Engineer: The target is a DUF1090 domain-containing protein from Pseudomonas, possibly just one domain of it, and the binder is a nanobody.

Target: MGGYANAQQGDTCEEQRAAIMNKIEHASAEGNTHKQSGLETALSYVNRYCSDRVSDKHEDRISRAESEVELRSNQLDAAIETDSPVLIKKYHAKLELALRKLEIAHGSTGQ

Starting design: QVQLQESGGGLVQAGGSLRLSCAASGNISRIILEGWYRQAPGKERELVAGIYNRDYTSYADSVKGRFTISRDNAKNTVYLQMNSLKPEDTAVYYCAVHGRPSPSTPGFYVYWGQGTQVTVSS

Predicted starting complex, target first:
Amino acid sequence: MGGYANAQQGDTCEEQRAAIMNKIEHASAEGNTHKQSGLETALSYVNRYCSDRVSDKHEDRISRAESEVELRSNQLDAAIETDSPVLIKKYHAKLELALRKLEIAHGSTGQ
Amino acid sequence: QVQLQESGGGLVQAGGSLRLSCAASGNISRIILEGWYRQAPGKERELVAGIYNRDYTSYADSVKGRFTISRDNAKNTVYLQMNSLKPEDTAVYYCAVHGRPSPSTPGFYVYWGQGTQVTVSS
């Protein structure tokens, strides 16, 4: 599985699932078992692609941002301990960015 | 619950000095950033000075050499000494702490003060 660029354009995974499930409901009501089976296969592909991609749920974004803050904070500590000006500048910048990402993930309305 | 109390803002003439204080109450078991931000009308909030991991200080270019951030660990208070103030420094100044309130609390949080007005007249 590639980790990139296999998503369908324009619709969220929830919207794609809902659309296919609605079509399955209509095919089932018509007794069209061949069409229903094909739509269930399509649903399994959508579920697989959406499961293979990292969910963009609010909690997942927060968890990823928190992990980055922890990593960059530890890297900055190590850079300070070794007294490396180049690494301090690098990991200070990365920690600053990680903190901004965490603020955004918490749903800041600071626009 | 962590609470931040700011003080020290006000009106000052250009070239003057002010010292802002940010006293923290409550437990903060891990601190990543203690910072002073400012927001002028019509502008985005910007970090002016910060202490990272209670050790490394950094400043925005616009205030380097004029502003100094420091911490008194015994008082759990962060200060911003602002010297050679300019009208461009006029803004609401906010202190903020990014950290974890206790060892048992999952995640990292940011805690904000209510803000203090600094007005520099020419």
């Amino acid at each position: 599985m590639g980790g990139y660029a296999n998503a369908q354009q324009g619709d969220t995974c929830e919207e794609q699932r809902a659309a296919i499930m609605n079509k399955i409901e209509h095919a089932s009501a018509e007794g069209n078992t061949h069409k229903q089976s094909g739509l269930e296969t399509a649903l399994s592909y959508v579920n697989r692609y959406c499961s293979d991609r990292v969910s963009d749920k609010h909690e997942d974004r927060i968890s990823r941002a928190e992990s980055e803050v922890e990593l960059r904070s530890n890297q900055l500590d190590a850079a300070i301990e070794t007294d490396s000006p180049v690494l301090i500048k690098k990991y200070h910048a990365k920690l600053e960015l990680a903190l901004r990402k965490l603020e955004i993930a918490h749903g800041s309305t600071g626009q | 619950q962590v609470q931040l109390q700011e003080s020290g803002g006000g009106l000052v003439q250009a070239g003057g000095s002010l010292r802002l204080s940010c006293a923290a109450s409550g437990n903060i078991s891990r601190i990543i950033l203690e910072g002073w931000y400012r927001q002028a009308p019509g502008k985005e909030r910007e970090l002016v000075a910060g202490i990272y991991n209670r050790d490394y200080t950094s400043y925005a270019d616009s205030v380097k050499g004029r502003f100094t951030i420091s911490r008194d660990n015994a008082k759990n208070t962060v200060y911003l000494q602002m010297n050679s103030l300019k009208p461009e420094d006029t803004a609401v100044y906010y202190c903020a702490v990014h950290g974890r309130p206790s060892p048992s609390t999952p995640g990292f949080y940011v805690y904000w003060g209510q803000g203090t007005q600094v007005t520099v007249s020419s």

How does it sit?

Analyst: Against a helical surface. All structures here are computed, and each mutation's effect is inferred from the modelled interface rather than measured. Numbering is sequential along each chain, not an antibody scheme.

In CDR1, binder R30 forms a salt bridge with target E70, while I32 and L33 meet a nonpolar patch around target L99. In CDR2, Y52, Y56 and S58 gather around target H92, and N53 hydrogen-bonds to target S73 and D77. CDR3 puts H98 against target L99.

Engineer: What does F108L/V110T do in CDR3?

Analyst: F108 rests on target E66 and V69, with a backbone hydrogen bond to E66; V110 has no steady partner. Predicted affinity is about unchanged. Leucine keeps both neighbours and reaches target L102, so a ring seems dispensable here. The starting design remains the working design.

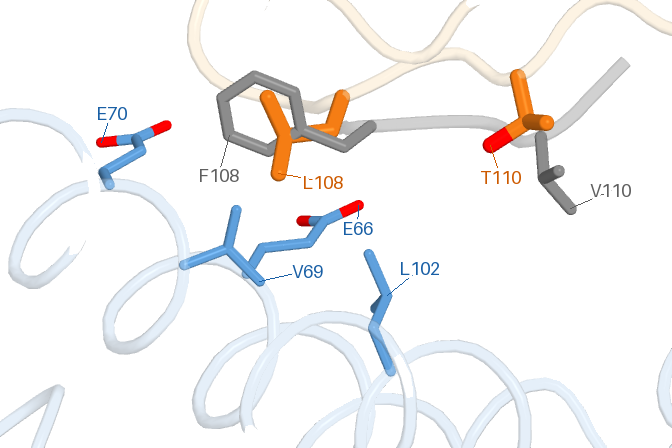
F108L/V110T near target E66, V69, E70 and L102, with old side chains gray, new ones orange and target residues blue. Each close-up shows one of several predicted models, with close polar atoms joined by dashes; a bond that most other predictions lack is treated as absent in the text.

Engineer: And I32E/N53H?

Analyst: I32 touches target V69, L95 and L99, and N53 bonds to target S73 and D77. The mutant is a far poorer predicted binder. It has no reliable placement, so there are no new contacts to read. A charge facing a nonpolar patch is plausibly costly, but either mutation could be responsible.

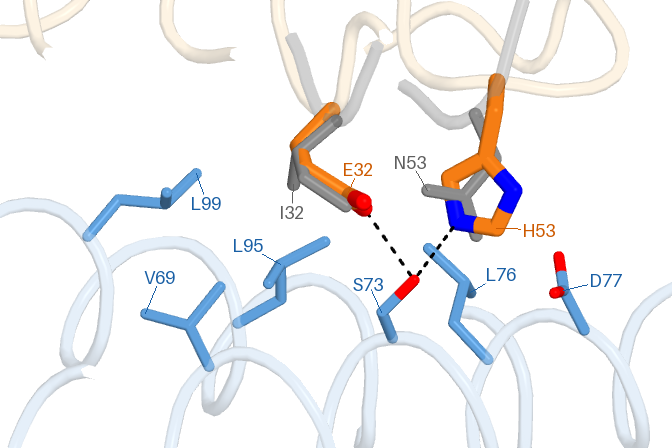
I32E/N53H with target V69, S73, D77, L95 and L99.

Engineer: What about L33Q?

Analyst: L33 leans on target L99. The mutation is predicted to boost binding and enters the working design. Glutamine still reaches L99, and its amide adds a hydrogen bond to target E96. The pose shifts: binder R30 loses its polar contacts, while framework Y37 and L47 engage E96. Giving that glutamate partners probably outweighs the loss.

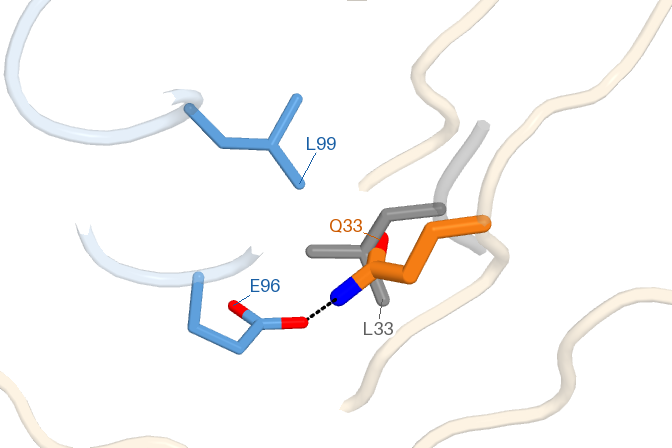
L33Q beside target E96 and L99.

Engineer: How does T105E/V110T fare?

Analyst: Neither CDR3 residue touches the target consistently. Predicted affinity is much lower. Neither replacement finds a partner, and the few changes elsewhere don't explain the drop. Added negative charge near an acidic surface is one guess.

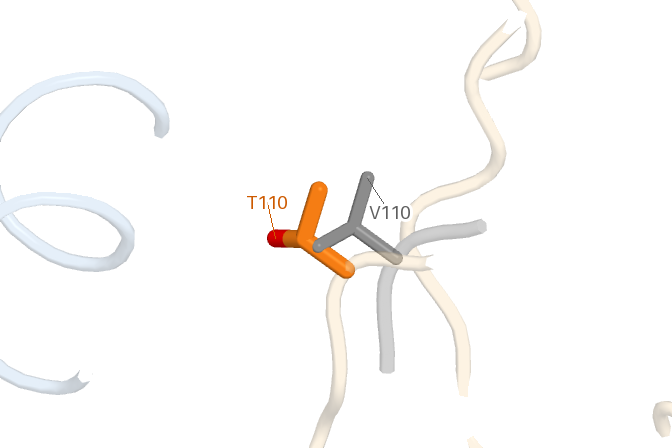
V110T, with no target residue close enough to draw.

Engineer: What happens with S58F/F108Y?

Analyst: S58 hydrogen-bonds to target H92, and F108 now lies against target E66, V69 and E70. This is a better predicted binder and becomes the working design. F58 spans target L76, I88 and H92, while Y108 hydrogen-bonds to target E70. Binder Q33 also gains a bond to H92, and Y52 bonds to target D77 and the S73 backbone. More nonpolar burial and new polar pairing could both contribute.

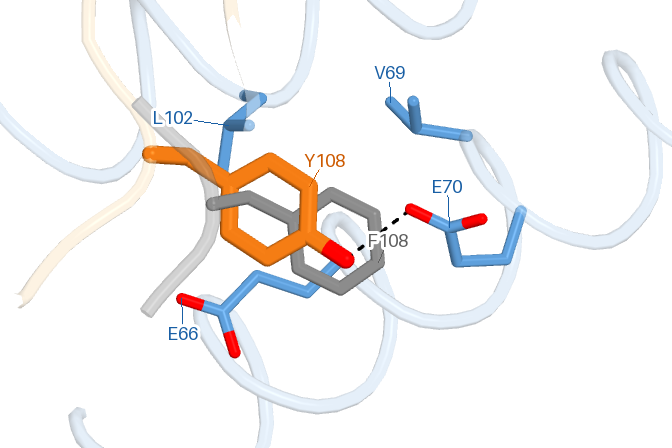
F108Y among target E66, V69, E70 and L102.

Engineer: Suppose we take Q33A/F58H?

Analyst: Q33 bonds to target H92 and E96, and F58 covers target L76, I88 and H92. The pair is expected to hurt. Alanine only grazes target L99, histidine keeps just H92, and binder Y52 loses its bonds to the S73 backbone and D77. The thinner polar network is a likely cause, though the two mutations can't be separated.

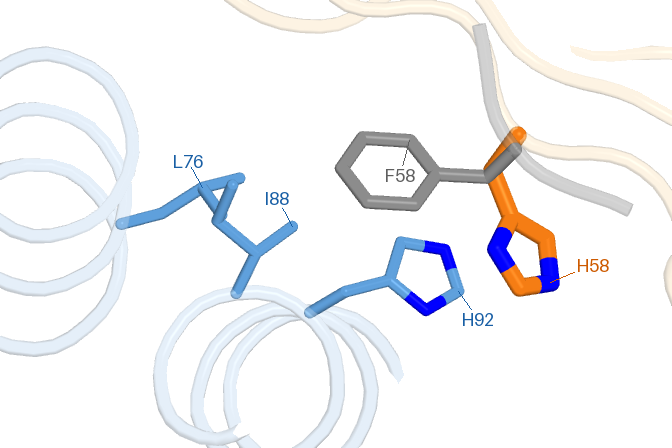
F58H near target L76, I88 and H92.

Engineer: And Y56L/R100K?

Analyst: Y56 contacts target I80 and I88. Binder R100, in CDR3, forms a salt bridge with target E70 and a hydrogen bond to S73. Predicted binding holds steady, so the working design stays. Leucine retains I80, while lysine has no lasting contact. Those particular arginine bonds seem expendable, perhaps offset by a new salt bridge between binder E44 and the target's own R100.

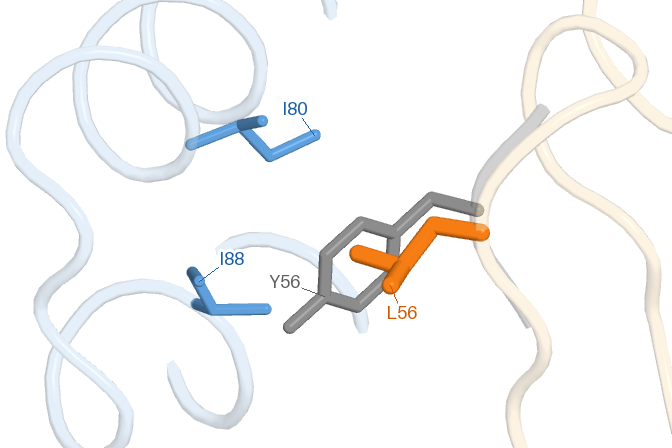
Y56L beside target I80 and I88.

Engineer: What does Q33Y/Y52G bring?

Analyst: Q33 holds target H92 and E96. Y52 lies across target L76, D77, I80 and L95, bonding to D77 and the S73 backbone. The mutant is predicted to diminish binding sharply. Y33 preserves both of glutamine's bonds, but G52 offers nothing and the pose moves. Losing that broad tyrosine contact is the likelier cause, although a bulkier residue 33 may contribute.

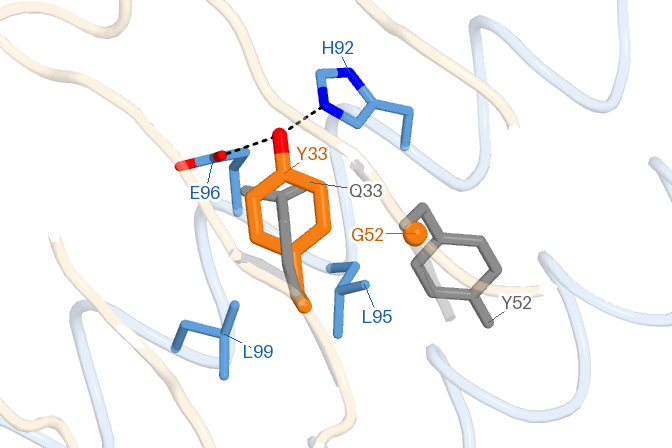
Q33Y/Y52G with target H92, L95, E96 and L99, the old binder laid onto the new pose.

Engineer: How about F58W alone?

Analyst: F58 sits against target L76, I88 and H92. There is no real change in predicted affinity, and phenylalanine stays. Tryptophan gives up L76 and I88 but hydrogen-bonds to H92, apparently an even trade.

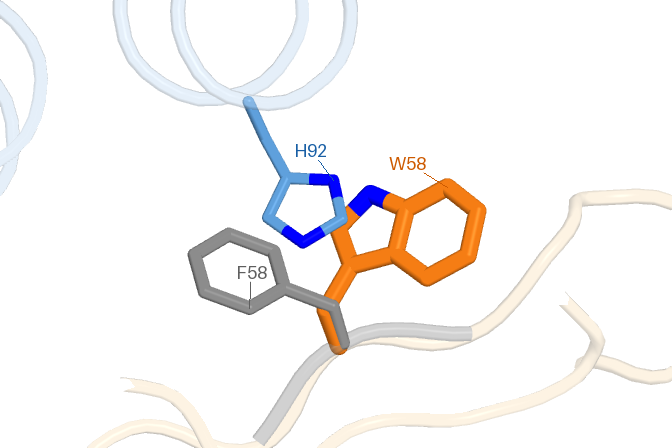
F58W at target H92, the old binder laid onto the new pose.

Engineer: And F58M/Y108A?

Analyst: F58 has those same neighbours, while Y108 touches target E66, E70 and L102 and bonds to E70. Predicted affinity is lower. Methionine reaches only H92, alanine just brushes target H106, and the pose shifts, costing binder Q33 and Y52 hydrogen bonds. Position 108 may need some bulk, though it isn't changed alone here.

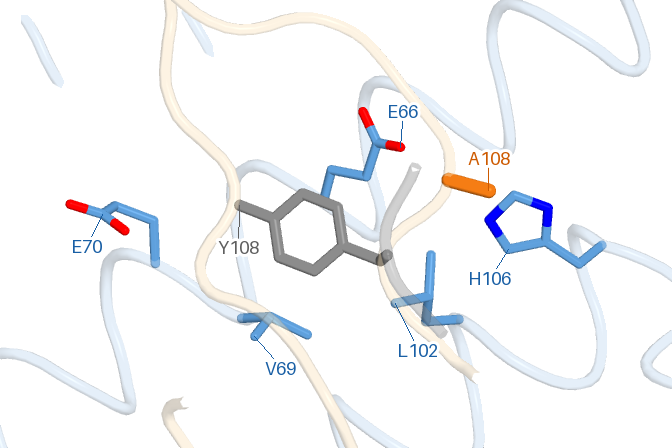
Y108A with target E66, V69, E70, L102 and H106.

Engineer: What about Y108H?

Analyst: It replaces the tyrosine lying on target E66, E70 and L102. The mutant is an equally good predicted binder, and tyrosine is retained. Histidine keeps those neighbours and the E70 hydrogen bond, so a smaller polar ring seems able to do the same job.

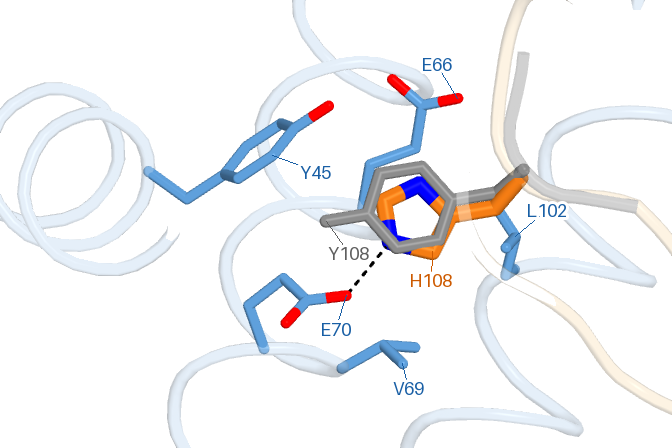
Y108H near target E66, V69, E70 and L102, the old binder laid onto the new pose.

Engineer: And R100L on the binder?

Analyst: That arginine pairs with target E70 and S73. Replacing it is expected to hurt. Leucine makes no steady contact, but neither does lysine in the neutral Y56L/R100K mutant, so contacts alone don't explain this. Positive charge near the acidic helix may matter more than any one bond.

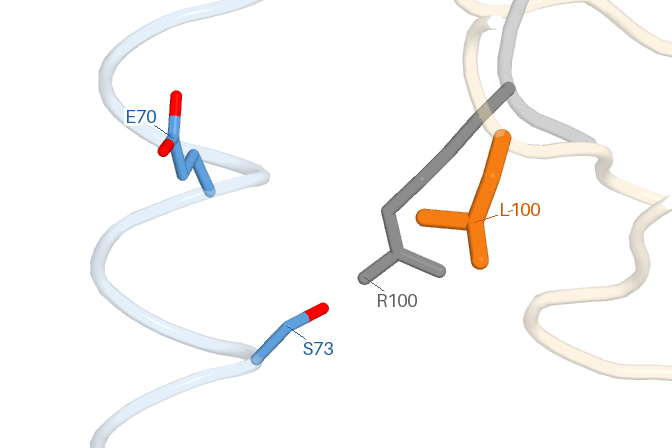
Binder R100L near target E70 and S73.

Engineer: Where does I32M/F58E land?

Analyst: I32 now only skims target V69, S73, L95 and L99, while F58 covers L76, I88 and H92. Predicted affinity is much the same, so neither mutation is kept. Methionine settles against V69, L95 and L99; glutamate touches only H92. A gain may offset a loss, or position 58 may simply be tolerant.

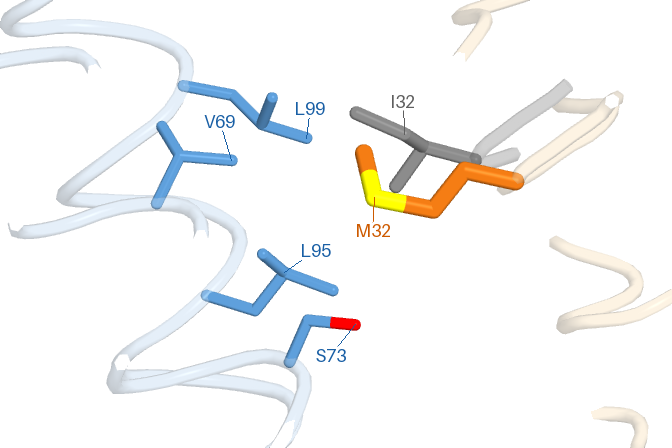
I32M among target V69, S73, L95 and L99.

Engineer: What of I32L/Y56H?

Analyst: I32 makes those same light contacts, and Y56 rests on target I80 and I88. Predicted affinity is higher, and both mutations join the working design. Leucine's contacts remain faint and histidine keeps only I80, which hardly explains it. Elsewhere, binder Y52, N53 and Y108 gain hydrogen bonds to target S73, D77 and E66 respectively, while the bonds to E70 go. The neutral I32M/F58E mutant shows that same exchange, so the cause stays unclear.

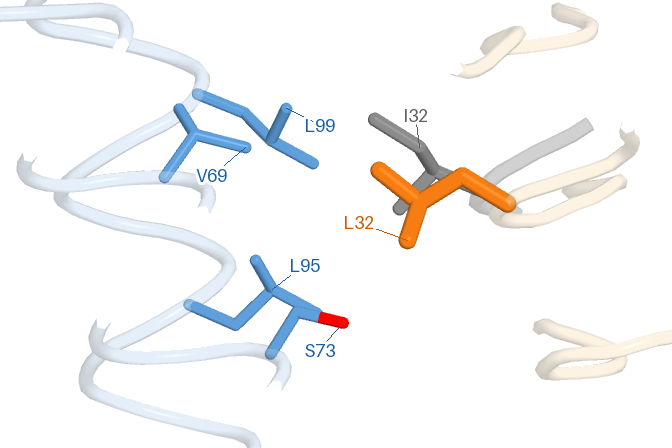
I32L with target V69, S73, L95 and L99.

Engineer: And Y52W?

Analyst: Y52 bonds to target D77 and to both the side chain and backbone of S73, and lies over L76, I80 and L95. Tryptophan makes a poorer predicted binder. It keeps the D77 bond but loses the S73 bonds and the I80 contact. Tyrosine's shape and hydroxyl seem to fit this spot in a way that extra bulk can't replace.

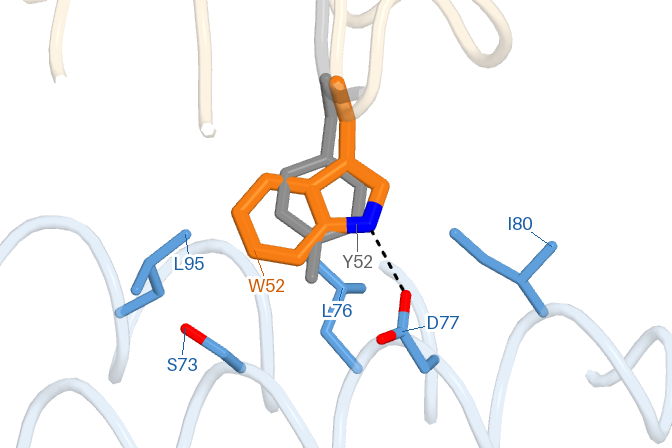
Y52W against target S73, L76, D77, I80 and L95.

Engineer: What comes of L32E/Y108F?

Analyst: L32 lightly meets target V69, S73 and L99. Y108 sits on target E66, V69 and E70, its backbone bonded to E66. The pair is predicted to diminish binding. F108 keeps all of that, while E32 bonds to S73 and binder Y52 and R100 each lose a bond to that serine. Glutamate is the likelier culprit, perhaps competing for S73 beside a nonpolar patch.

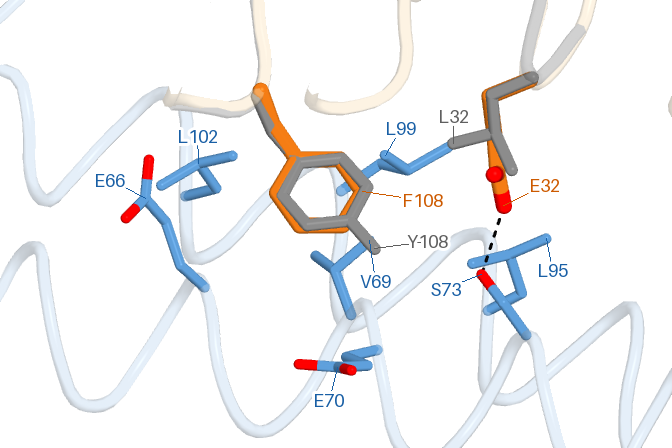
L32E/Y108F with target E66, V69, E70, S73, L99 and L102.

Engineer: And S29F/Q33L in CDR1?

Analyst: S29 has no regular target contact, and Q33 bonds to target H92 and E96. Predicted affinity is far lower. F29 finds no partner, and leucine touches E96 and L99 but cannot hydrogen-bond through its side chain. That fits the earlier gain from L33Q, although S29F may add to the damage.

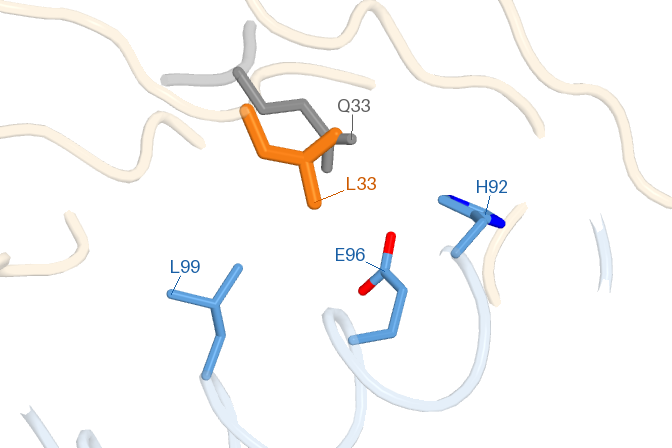
Q33L beside target H92, E96 and L99.

Engineer: How does F58D/H98F do?

Analyst: F58 covers target L76, I88 and H92, and H98 touches target L99. The combination is expected to hurt. Aspartate keeps H92 and forms a salt bridge with target K89, while F98 extends to target E103. These gains may not repay the lost nonpolar cover, but glutamate at 58 is tolerated alongside I32M, so H98F could be responsible.

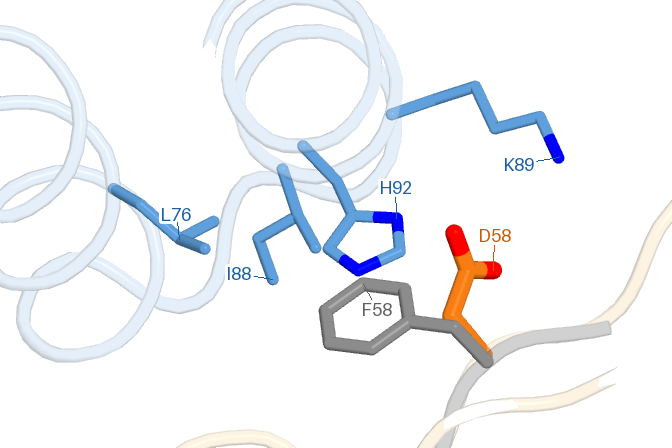
F58D near target L76, I88, K89 and H92.

Engineer: And N53Y?

Analyst: N53 hydrogen-bonds to target D77. Predicted binding is essentially level, so asparagine stays. Tyrosine keeps the bond and binder R54 gains a salt bridge to D77, but binder Y52 and R100 each lose a bond to target S73. The changes seem to cancel.

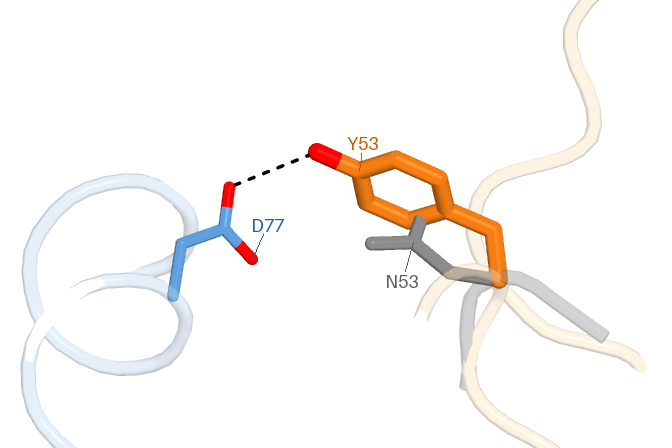
N53Y at target D77.

Engineer: Which design is best overall?

Analyst: The one carrying I32L/L33Q/Y56H/S58F/F108Y. It is a far better predicted binder than the start, with a confidently modelled interface.

Final design: QVQLQESGGGLVQAGGSLRLSCAASGNISRILQEGWYRQAPGKERELVAGIYNRDHTFYADSVKGRFTISRDNAKNTVYLQMNSLKPEDTAVYYCAVHGRPSPSTPGYYVYWGQGTQVTVSS

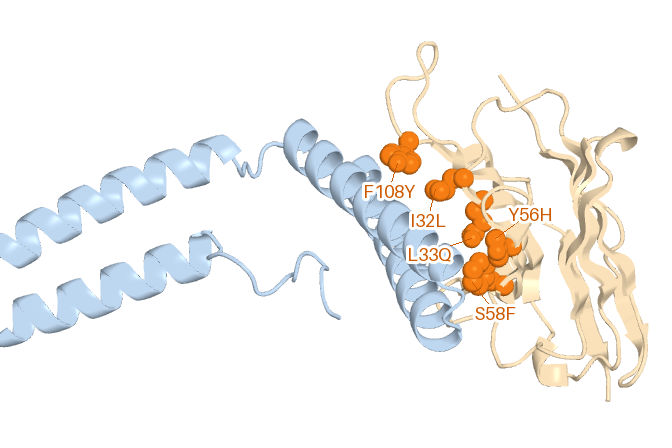
The final complex, target pale blue and binder pale orange, with side chains that differ from the start as orange spheres.

Engineer: What does this target want from a binder?

Analyst: The predictions favor hydrogen-bond donors for its acidic residues, with nonpolar cover in between. The clearest preferences are glutamine at binder 33, reaching target H92 and E96, and tyrosine at 52, bonding to target S73 and D77 while covering L76, I80 and L95. The framework joins in: Y37 and L47 meet target E96, and R45 and D61 form salt bridges with target E103 and K89.

They also favor a nonpolar residue at binder 32, a positive charge at 100, a donor at 53 for target D77, and a sizeable side chain at 108 over target E66, V69 and E70. Phenylalanine or tryptophan suits 58, though that position has some latitude, and histidine at 56 serves against target I80.

The predictions argue against replacing Y52 with glycine or tryptophan, and against leucine at 33 or 100. Less certainly, since these come only in pairs, they disfavor glutamate at 32 or 105 and alanine at 33 or 108.